The target is a putative pterin-4-alpha-carbinolamine dehydratase from Gordonia, and the binder is a nanobody.

Target sequence: MDTSESVTEIRWRETSDGLIATFATGSMVRGLDFVTRVVAAAEAANHHPDIDFRYPEVRLTLITHDAENAVTDKDHALAREISGIAGEMTID
Starting nanobody: DVQLVESGGGLVQPGGSLRLSCAASGDTSNIIEMGWYRQAPGKQRELVATILLNDFKAYADSVKGRFTISRDNAKNTVYLQMNSLRPEDTAVYYCNAFTLASDHSLKFYWGQGTLVTVSS

This is the structural model for those sequences.
Amino acid sequence: MDTSESVTEIRWRETSDGLIATFATGSMVRGLDFVTRVVAAAEAANHHPDIDFRYPEVRLTLITHDAENAVTDKDHALAREISGIAGEMTID
Amino acid sequence: DVQLVESGGGLVQPGGSLRLSCAASGDTSNIIEMGWYRQAPGKQRELVATILLNDFKAYADSVKGRFTISRDNAKNTVYLQMNSLRPEDTAVYYCNAFTLASDHSLKFYWGQGTLVTVSS
């Protein structure tokens, strides 16, 4: 059993609007460092979140529009990668 | 919208130096971060260096101590000073910019790229 994947999935809420997570980056500098890494991962995966960037936090939304706006394996895979980035940066 | 134009690429011997420039134009007042990525043939585009409005800078591990990112005080041009160049630094270097819209959406823009070749 891979408990690290379970923790990663708990951070993200699956809703009718997609996989949604909020990251408490706390500052502009940490927020931009985080989204810079997220964008790099999204480019490598050719799958991109919507990014709502605010001073204390970043909200990410993952959904696959080509699949009738449903959450797919692409969304889950990128969500796990992003959760990994947040863990490396010690972001709640 | 923001337009980015890179310059300064070329052929250089190992151990040499180059300075890249990226001039931003258009709606530049909303830029909150600029940076450099690179892409070698057959590889994914990778982050090289970034600089924020408050001059916070970050570098990929592979270039720390050799590359320096800097910005003109006018905030329209960023530079990448590349020293002690190695053959593995050969790539197309792309400038990018992040803008923050009033609706909090983050957008990003790319330049056309400038080729850096390090070989004897």

Every structure and every binding effect described here is computed from models, not measured, so read each one as a prediction.

What happens when two leucines in the binder's loops turn polar, p.Leu52Asn in CDR2 and p.Leu100Glu in CDR3? Predicted binding is sharply reduced, and the starting design stays as the template. There, Leu52 rests against the target's Val29 and Leu32, and Leu100 against its Phe53. In the variant, neither new side chain has a placement the model trusts. A likely reason is that an amide and a negative charge are poor replacements for greasy side chains facing greasy neighbors, though the pair can't be separated.

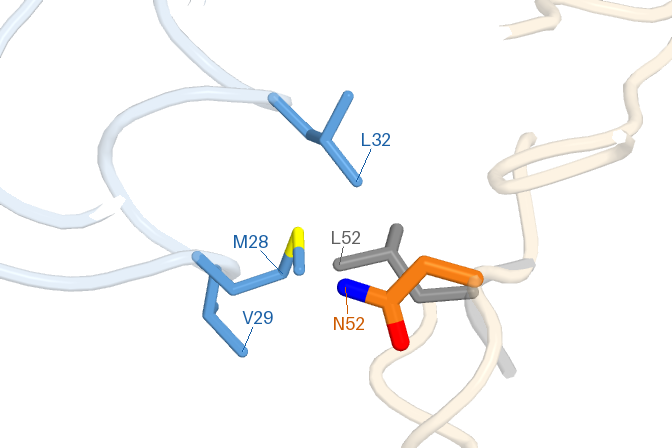
p.Leu52Asn, laid onto the earlier design's pose, with the old side chain in gray, the new one in orange and the target's Met28, Val29 and Leu32 in blue. These views use one predicted model apiece and draw its polar contacts as dashes; the discussion ignores those that don't recur across predictions.

Can two of the binder's phenylalanines change at once, with p.Phe56Tyr in CDR2 and p.Phe98Val in CDR3? Predicted binding is essentially unchanged, so the template is kept. Tyr56 still sits against the target's Val29, as Phe56 does. Val98 loses the steady contacts that Phe98 makes with Val35, Thr36 and Val39, and the binder's Glu33 loses its hydrogen bond to Thr36. Phe108 gains contact with Val35, which may offset some of that loss.

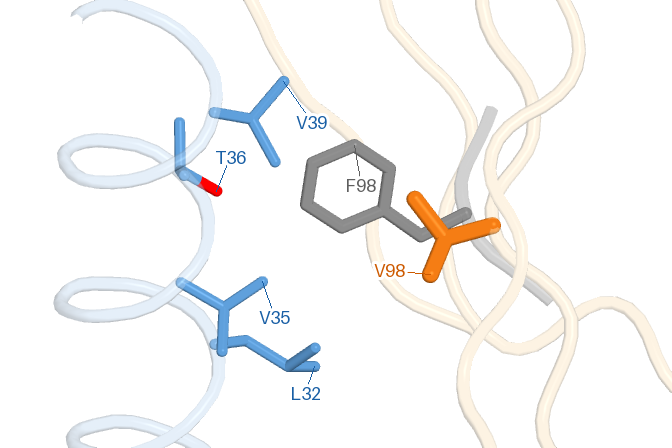
p.Phe98Val in CDR3, shown with the target's Leu32, Val35, Thr36 and Val39.

Does a small swap in CDR2, p.Asn54Thr, matter on its own? It does: predicted binding is reduced, and the template stands. Asn54 only grazes the target's Val29, and the model can't place Thr54 with confidence. The contacts offer no real explanation for the drop.

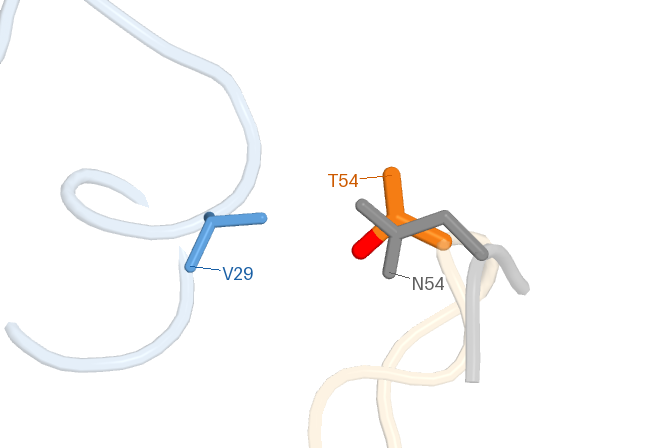
p.Asn54Thr, laid onto the earlier design's pose, beside the target's Val29.

What if the binder presents two more leucines, through p.Glu33Leu in CDR1 and p.Phe98Leu in CDR3? This variant has reduced predicted binding and is not carried forward. In the template, Glu33 hydrogen-bonds to the target's Thr36, while Phe98 covers Val35, Thr36 and Val39. Neither leucine is confidently placed. Leucine can't make the side-chain hydrogen bond that glutamate can, which may contribute, but the two mutations were made together and their effects stay tangled.

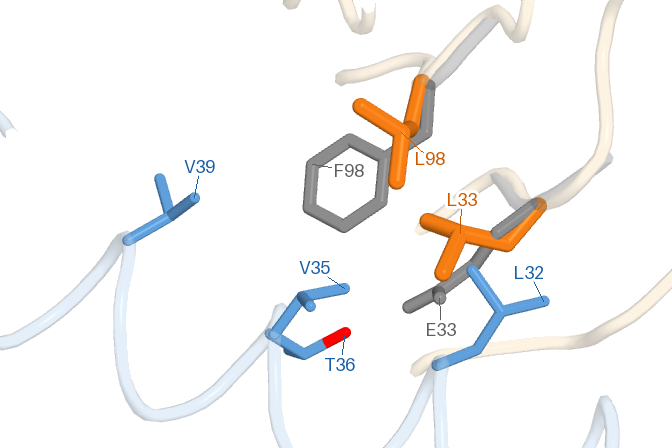
p.Glu33Leu and p.Phe98Leu, laid onto the earlier design's pose, with the target's Leu32, Val35, Thr36 and Val39.

How about keeping the acid but shortening it, p.Glu33Asp, while adding a positive charge in CDR2, p.Leu52Arg? Predicted binding is again reduced, and the template doesn't change. Glu33's hydrogen bond to Thr36 and Leu52's contacts with Val29 and Leu32 both give way to side chains without a reliable position. Putting a charge where leucine meets two nonpolar target residues is a plausible cause, although Asp33 could share the blame.

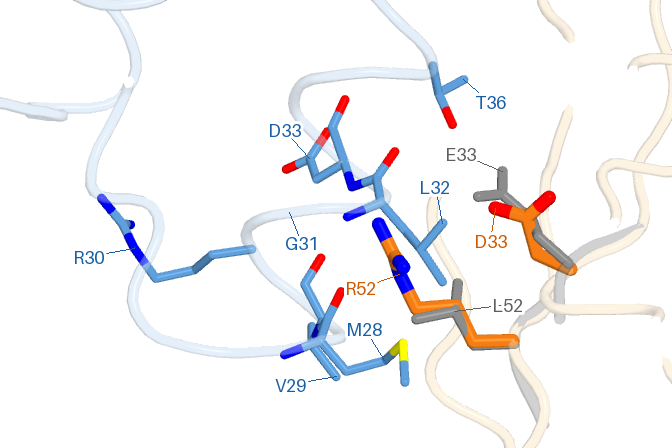
p.Glu33Asp and p.Leu52Arg, laid onto the earlier design's pose, near the target's Met28 to Asp33 and Thr36.

Would different aromatic side chains serve CDR3 better, as in p.Phe98Trp with p.Phe108Tyr? Predicted binding is sharply reduced, and the template remains in place. Phe98 lies against the target's Val35, Thr36 and Val39, and Phe108 also touches Val39. The model settles on no position for either replacement. Tryptophan is larger and tyrosine more polar than phenylalanine, so either change may fit this mostly nonpolar patch badly.

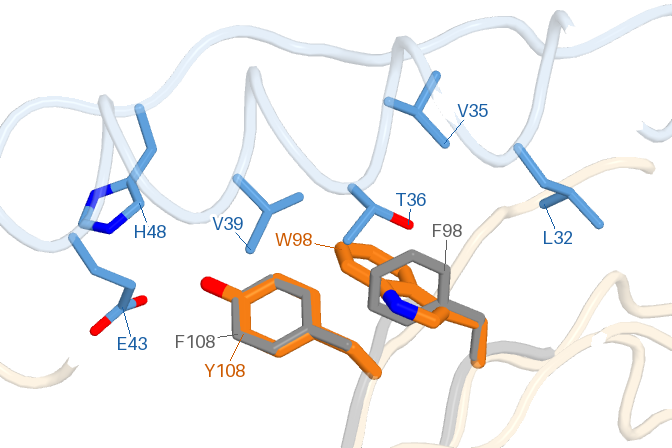
p.Phe98Trp and p.Phe108Tyr, laid onto the earlier design's pose, with the target's Leu32, Val35, Thr36, Val39, Glu43 and His48.

Leu52 touches two target residues, so what does trimming it with p.Leu52Ala do? Predicted binding is improved, and Ala52 becomes part of the template. The contacts alone wouldn't suggest this: Leu52 sits on Val29 and Leu32, whereas Ala52 only skims Leu32. Alanine is smaller but still nonpolar, which may suit this spot, yet the modelled contacts don't show where the gain comes from.

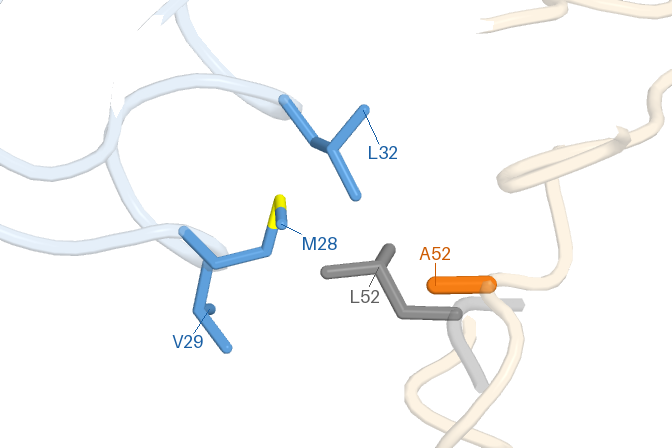
p.Leu52Ala in CDR2, with the target's Met28, Val29 and Leu32.

With Ala52 in place, what does p.Asn54Thr do when paired with p.Leu100Trp in CDR3? Predicted binding is improved, and both mutations are carried forward. Thr54 now rests on the target's Val29, which Asn54 barely reaches. Trp100 keeps Leu100's contact with Phe53, adds Met28 and Tyr55, and uses its side chain to hydrogen-bond Phe53's backbone. Elsewhere, Phe56 gains contact with Asp33 and Phe98 loses Thr36. Tryptophan's broad aromatic surface plausibly helps here, but the pair shares the credit.

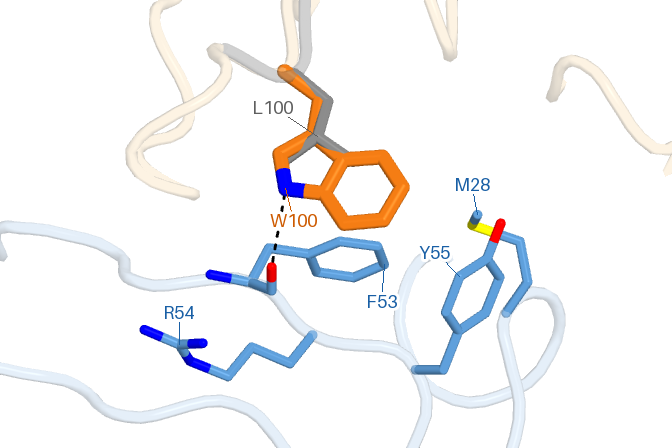
p.Leu100Trp in CDR3, with the target's Met28, Phe53, Arg54 and Tyr55.

What if the binder gives up Glu33's charge through p.Glu33Val and gains bulk in CDR2 through p.Ala58Ile? Predicted binding is improved, and the template takes on both. Val33 no longer hydrogen-bonds to the target's Thr36 and merely brushes Leu32 and Thr36. Ile58, by contrast, lies against Asp33, Thr36 and Arg37, where Ala58 has no steady contact, and Phe98 regains Thr36. The larger nonpolar surface at 58 may outweigh the lost hydrogen bond, though no variant tests either mutation alone.

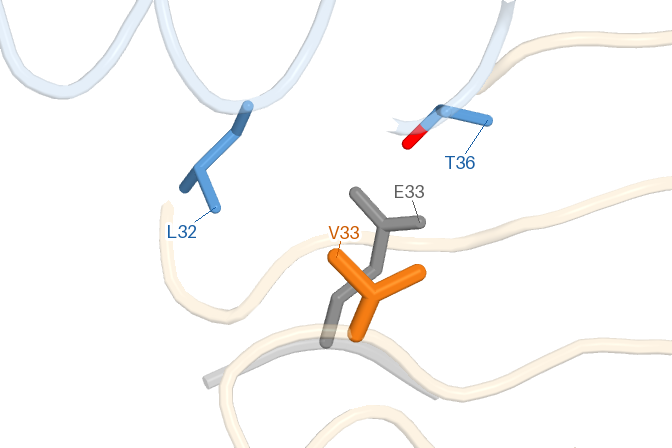
p.Glu33Val in CDR1, with the target's Leu32 and Thr36.

Now that position 52 holds alanine, can it take a large aromatic ring, p.Ala52Phe? Predicted binding is sharply reduced, and Ala52 stays. In the current template Ala52 rests on the target's Leu32, while Phe52 has no dependable placement. Since phenylalanine is nonpolar too, its size is the likelier problem.

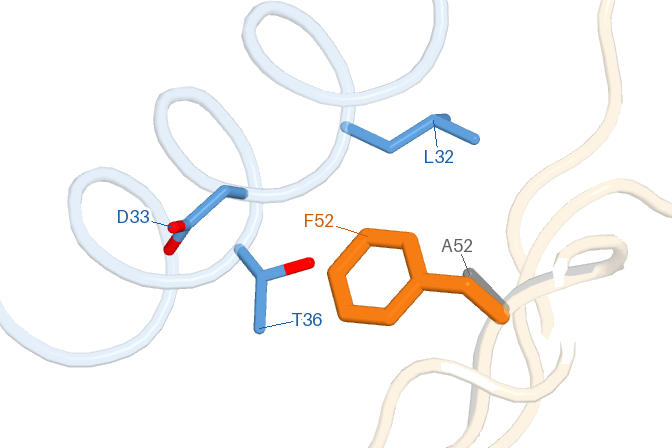
p.Ala52Phe, laid onto the earlier design's pose, with the target's Leu32, Asp33 and Thr36.

What follows from swapping polarity at two sites, with p.Ile58Glu in CDR2 and p.Ser105Leu in CDR3? Predicted binding is sharply reduced, so neither is kept. Ile58 contacts the target's Asp33, Thr36 and Arg37, and Ser105 just grazes Ile51. Both replacements are left without a clear pose. Glutamate near Asp33 would bring two negative charges together, a possible penalty, but Leu105 may be costly as well.

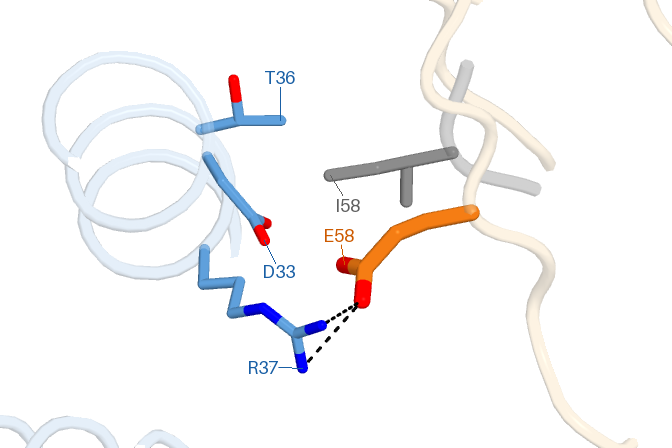
p.Ile58Glu in CDR2, with the target's Asp33, Thr36 and Arg37.

Ser105 makes so little contact; can it be stripped back to glycine, p.Ser105Gly? Predicted binding is sharply reduced, and the serine stays. Its light touch on the target's Ile51 disappears, but the bigger changes are next door: Trp100 loses Met28 and Tyr55, and His104 loses its backbone-to-backbone hydrogen bond with Phe53. Glycine is more flexible than serine, so the loop may hold its neighbors in place less well.

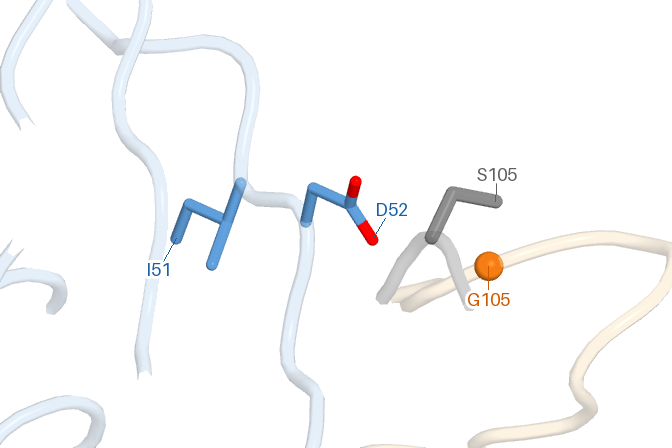
p.Ser105Gly in CDR3, with the target's Ile51 and Asp52.

Is Ile58 replaceable by an aromatic side chain, p.Ile58Tyr? Predicted binding is sharply reduced, and the template keeps Ile58. The isoleucine's contacts with the target's Asp33, Thr36 and Arg37 are replaced by a tyrosine the model can't position reliably. Tyrosine is larger and carries a hydroxyl, and either feature may make it a poor stand-in.

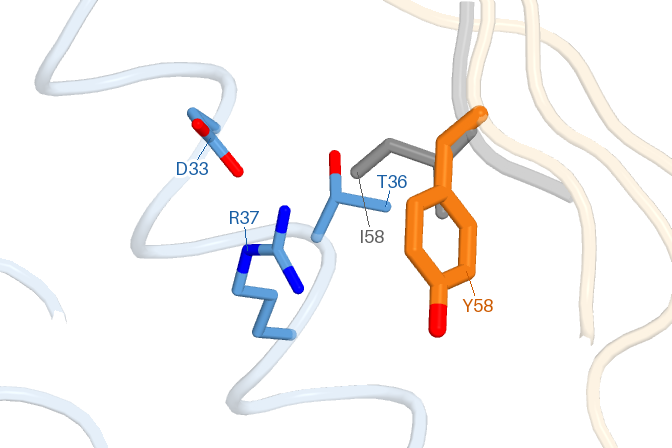
p.Ile58Tyr, laid onto the earlier design's pose, with the target's Asp33, Thr36 and Arg37.

What does a positive charge do deep in CDR3's contact strip, p.Leu106Arg? Predicted binding is sharply reduced, and the variant is dropped. Leu106 covers the target's Val35, Ile51 and Phe53, and its backbone hydrogen-bonds to that of Ile51. Arg106 has no trusted position. The simplest inference is that a charged side chain doesn't belong among three nonpolar ones.

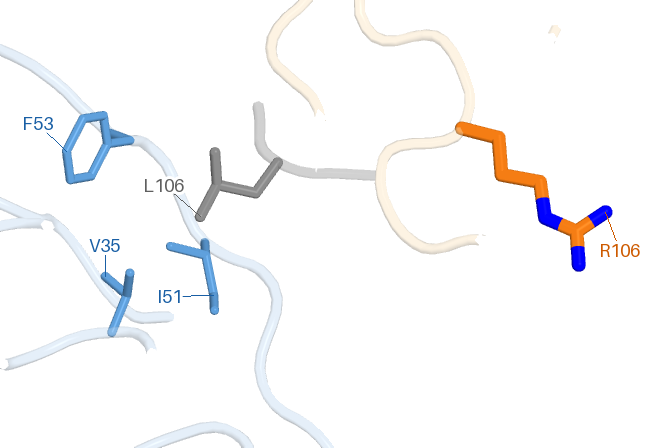
p.Leu106Arg, laid onto the earlier design's pose, with the target's Val35, Ile51 and Phe53.

Can CDR2 lose an aromatic ring, p.Phe56Ile, while CDR3 takes a larger polar side chain, p.Ser105Asn? Predicted binding is sharply reduced, leaving the template as it is. Ile56 shifts contact from the target's Asp33 to Val29, and Asn105 grazes Asp52 as well as Ile51. Meanwhile Trp100 loses its hydrogen bond to Phe53's backbone and its contact with Tyr55. Those losses may explain the drop, but not which mutation causes them.

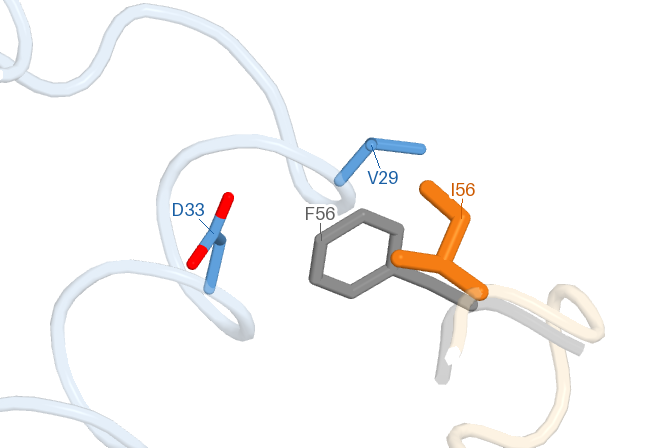
p.Phe56Ile in CDR2, with the target's Val29 and Asp33.

Does Arg106 fare differently with a second positive charge beside it, p.Ser105Lys plus p.Leu106Arg? Predicted binding is sharply reduced here too, and the template holds. The model trusts no position for Lys105 or Arg106, in place of Ser105's faint touch on the target's Ile51 and Leu106's contacts with Val35, Ile51 and Phe53. Arg106 is already costly alone, so the same mismatch of charge and nonpolar surface probably applies; Lys105's share is unknown.

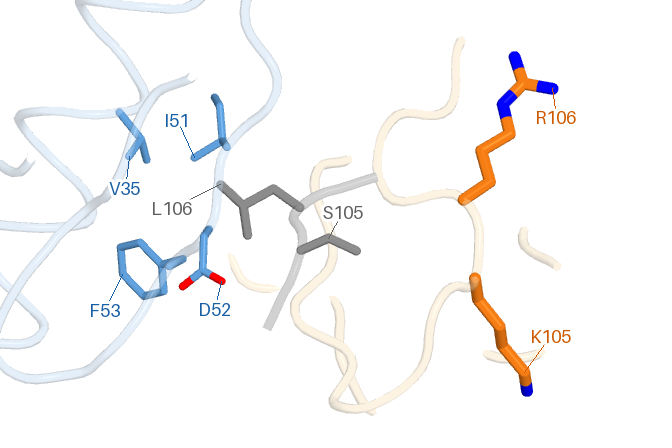
p.Ser105Lys and p.Leu106Arg, laid onto the earlier design's pose, with the target's Val35, Ile51, Asp52 and Phe53.

What if Phe56 becomes a positive charge instead, p.Phe56Lys, alongside p.Ala101Gln in CDR3? Predicted binding is improved, and both mutations join the template. Phe56 lies against the target's Asp33, and Lys56 forms a salt bridge with it. Position 101 has no steady target contact before or after. Opposite charges make Lys56 the more visible explanation, but Gln101's effect hasn't been isolated.

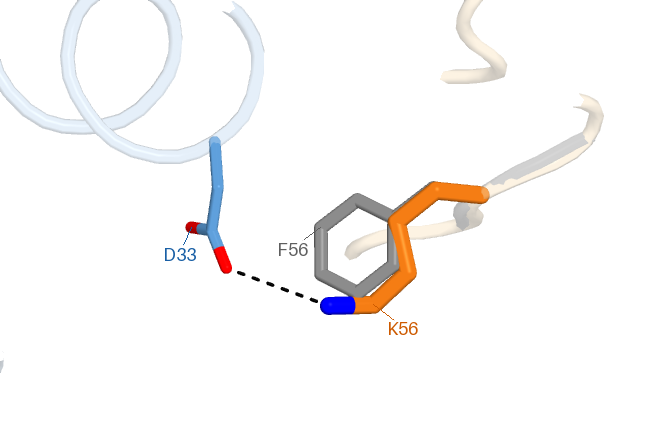
p.Phe56Lys in CDR2, with the target's Asp33.

Finally, can two neighbors in CDR3 change shape together, with p.His104Trp and p.Leu106Ile? Predicted binding is sharply reduced, and neither is adopted. Ile106 keeps every contact of Leu106, including the backbone hydrogen bond with the target's Ile51. Trp104 keeps the backbone hydrogen bond with Phe53 and still touches Arg54, but loses His104's hydrogen bond to Arg54. The binder's Ile32 also loses Phe53. These losses may matter, though they look small beside so large a drop.

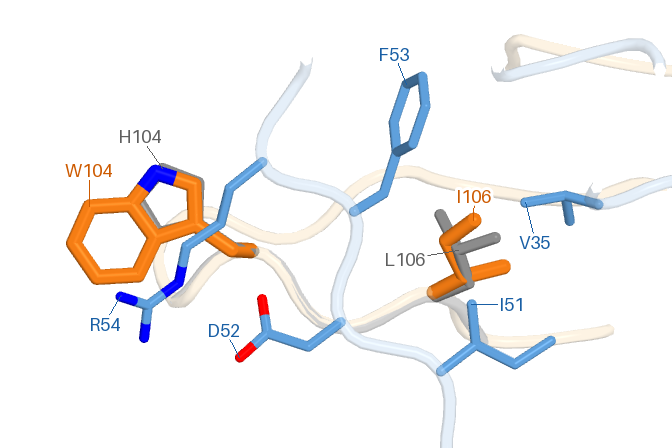
p.His104Trp and p.Leu106Ile in CDR3, with the target's Val35, Ile51, Asp52, Phe53 and Arg54.

The best design overall is therefore the template that gained Lys56 and Gln101. It also carries Val33, Ala52, Thr54, Ile58 and Trp100, and its predicted binding is greatly improved over the starting nanobody.

Final nanobody: DVQLVESGGGLVQPGGSLRLSCAASGDTSNIIVMGWYRQAPGKQRELVATIALTDKKIYADSVKGRFTISRDNAKNTVYLQMNSLRPEDTAVYYCNAFTWQSDHSLKFYWGQGTLVTVSS

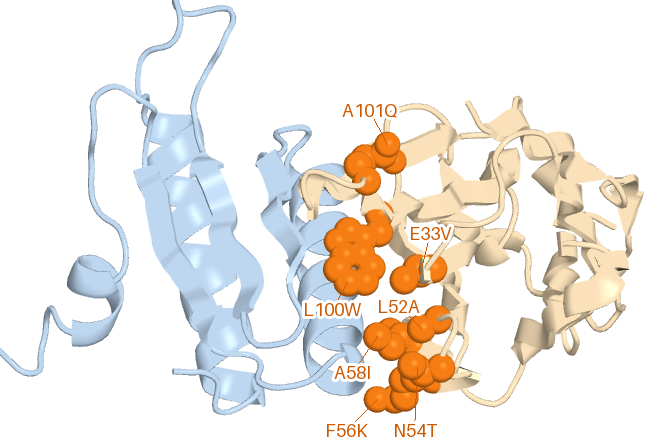
The whole final complex, with the target in pale blue, the binder in pale orange and the side chains that differ from the start as orange spheres.

What does this target want from a binder? The predictions favor a CDR3 that lays nonpolar and aromatic side chains along Val35, Val39, Ile51 and Phe53. Leu106 is central, and arginine there is costly even alone. Trp100 reaches Met28, Phe53 and Tyr55, and its arrival coincides with a gain shared with Thr54. Phe98 and Phe108 cover Val35 and Val39; position 98 may tolerate valine, but the pairs bringing leucine or tryptophan there do worse. His104 is worth keeping for its bonds to Phe53 and Arg54, and Ser105 matters more than its faint contact suggests.

In CDR2, the predictions favor a small nonpolar residue at 52, since alanine helps while phenylalanine hurts. They also favor isoleucine at 58, where tyrosine hurts, and probably lysine at 56, facing Asp33. Thr54 seems to depend on its surroundings: it does poorly alone in the starting design, yet belongs to a later improvement. Val33 is also acceptable in the final setting, with its own contribution unresolved.

The things to avoid are charges against the nonpolar patch, oversized side chains at 52, and casual changes to Ser105. A positive charge looks useful where it can meet Asp33, not where it must sit among Val35, Ile51 and Phe53.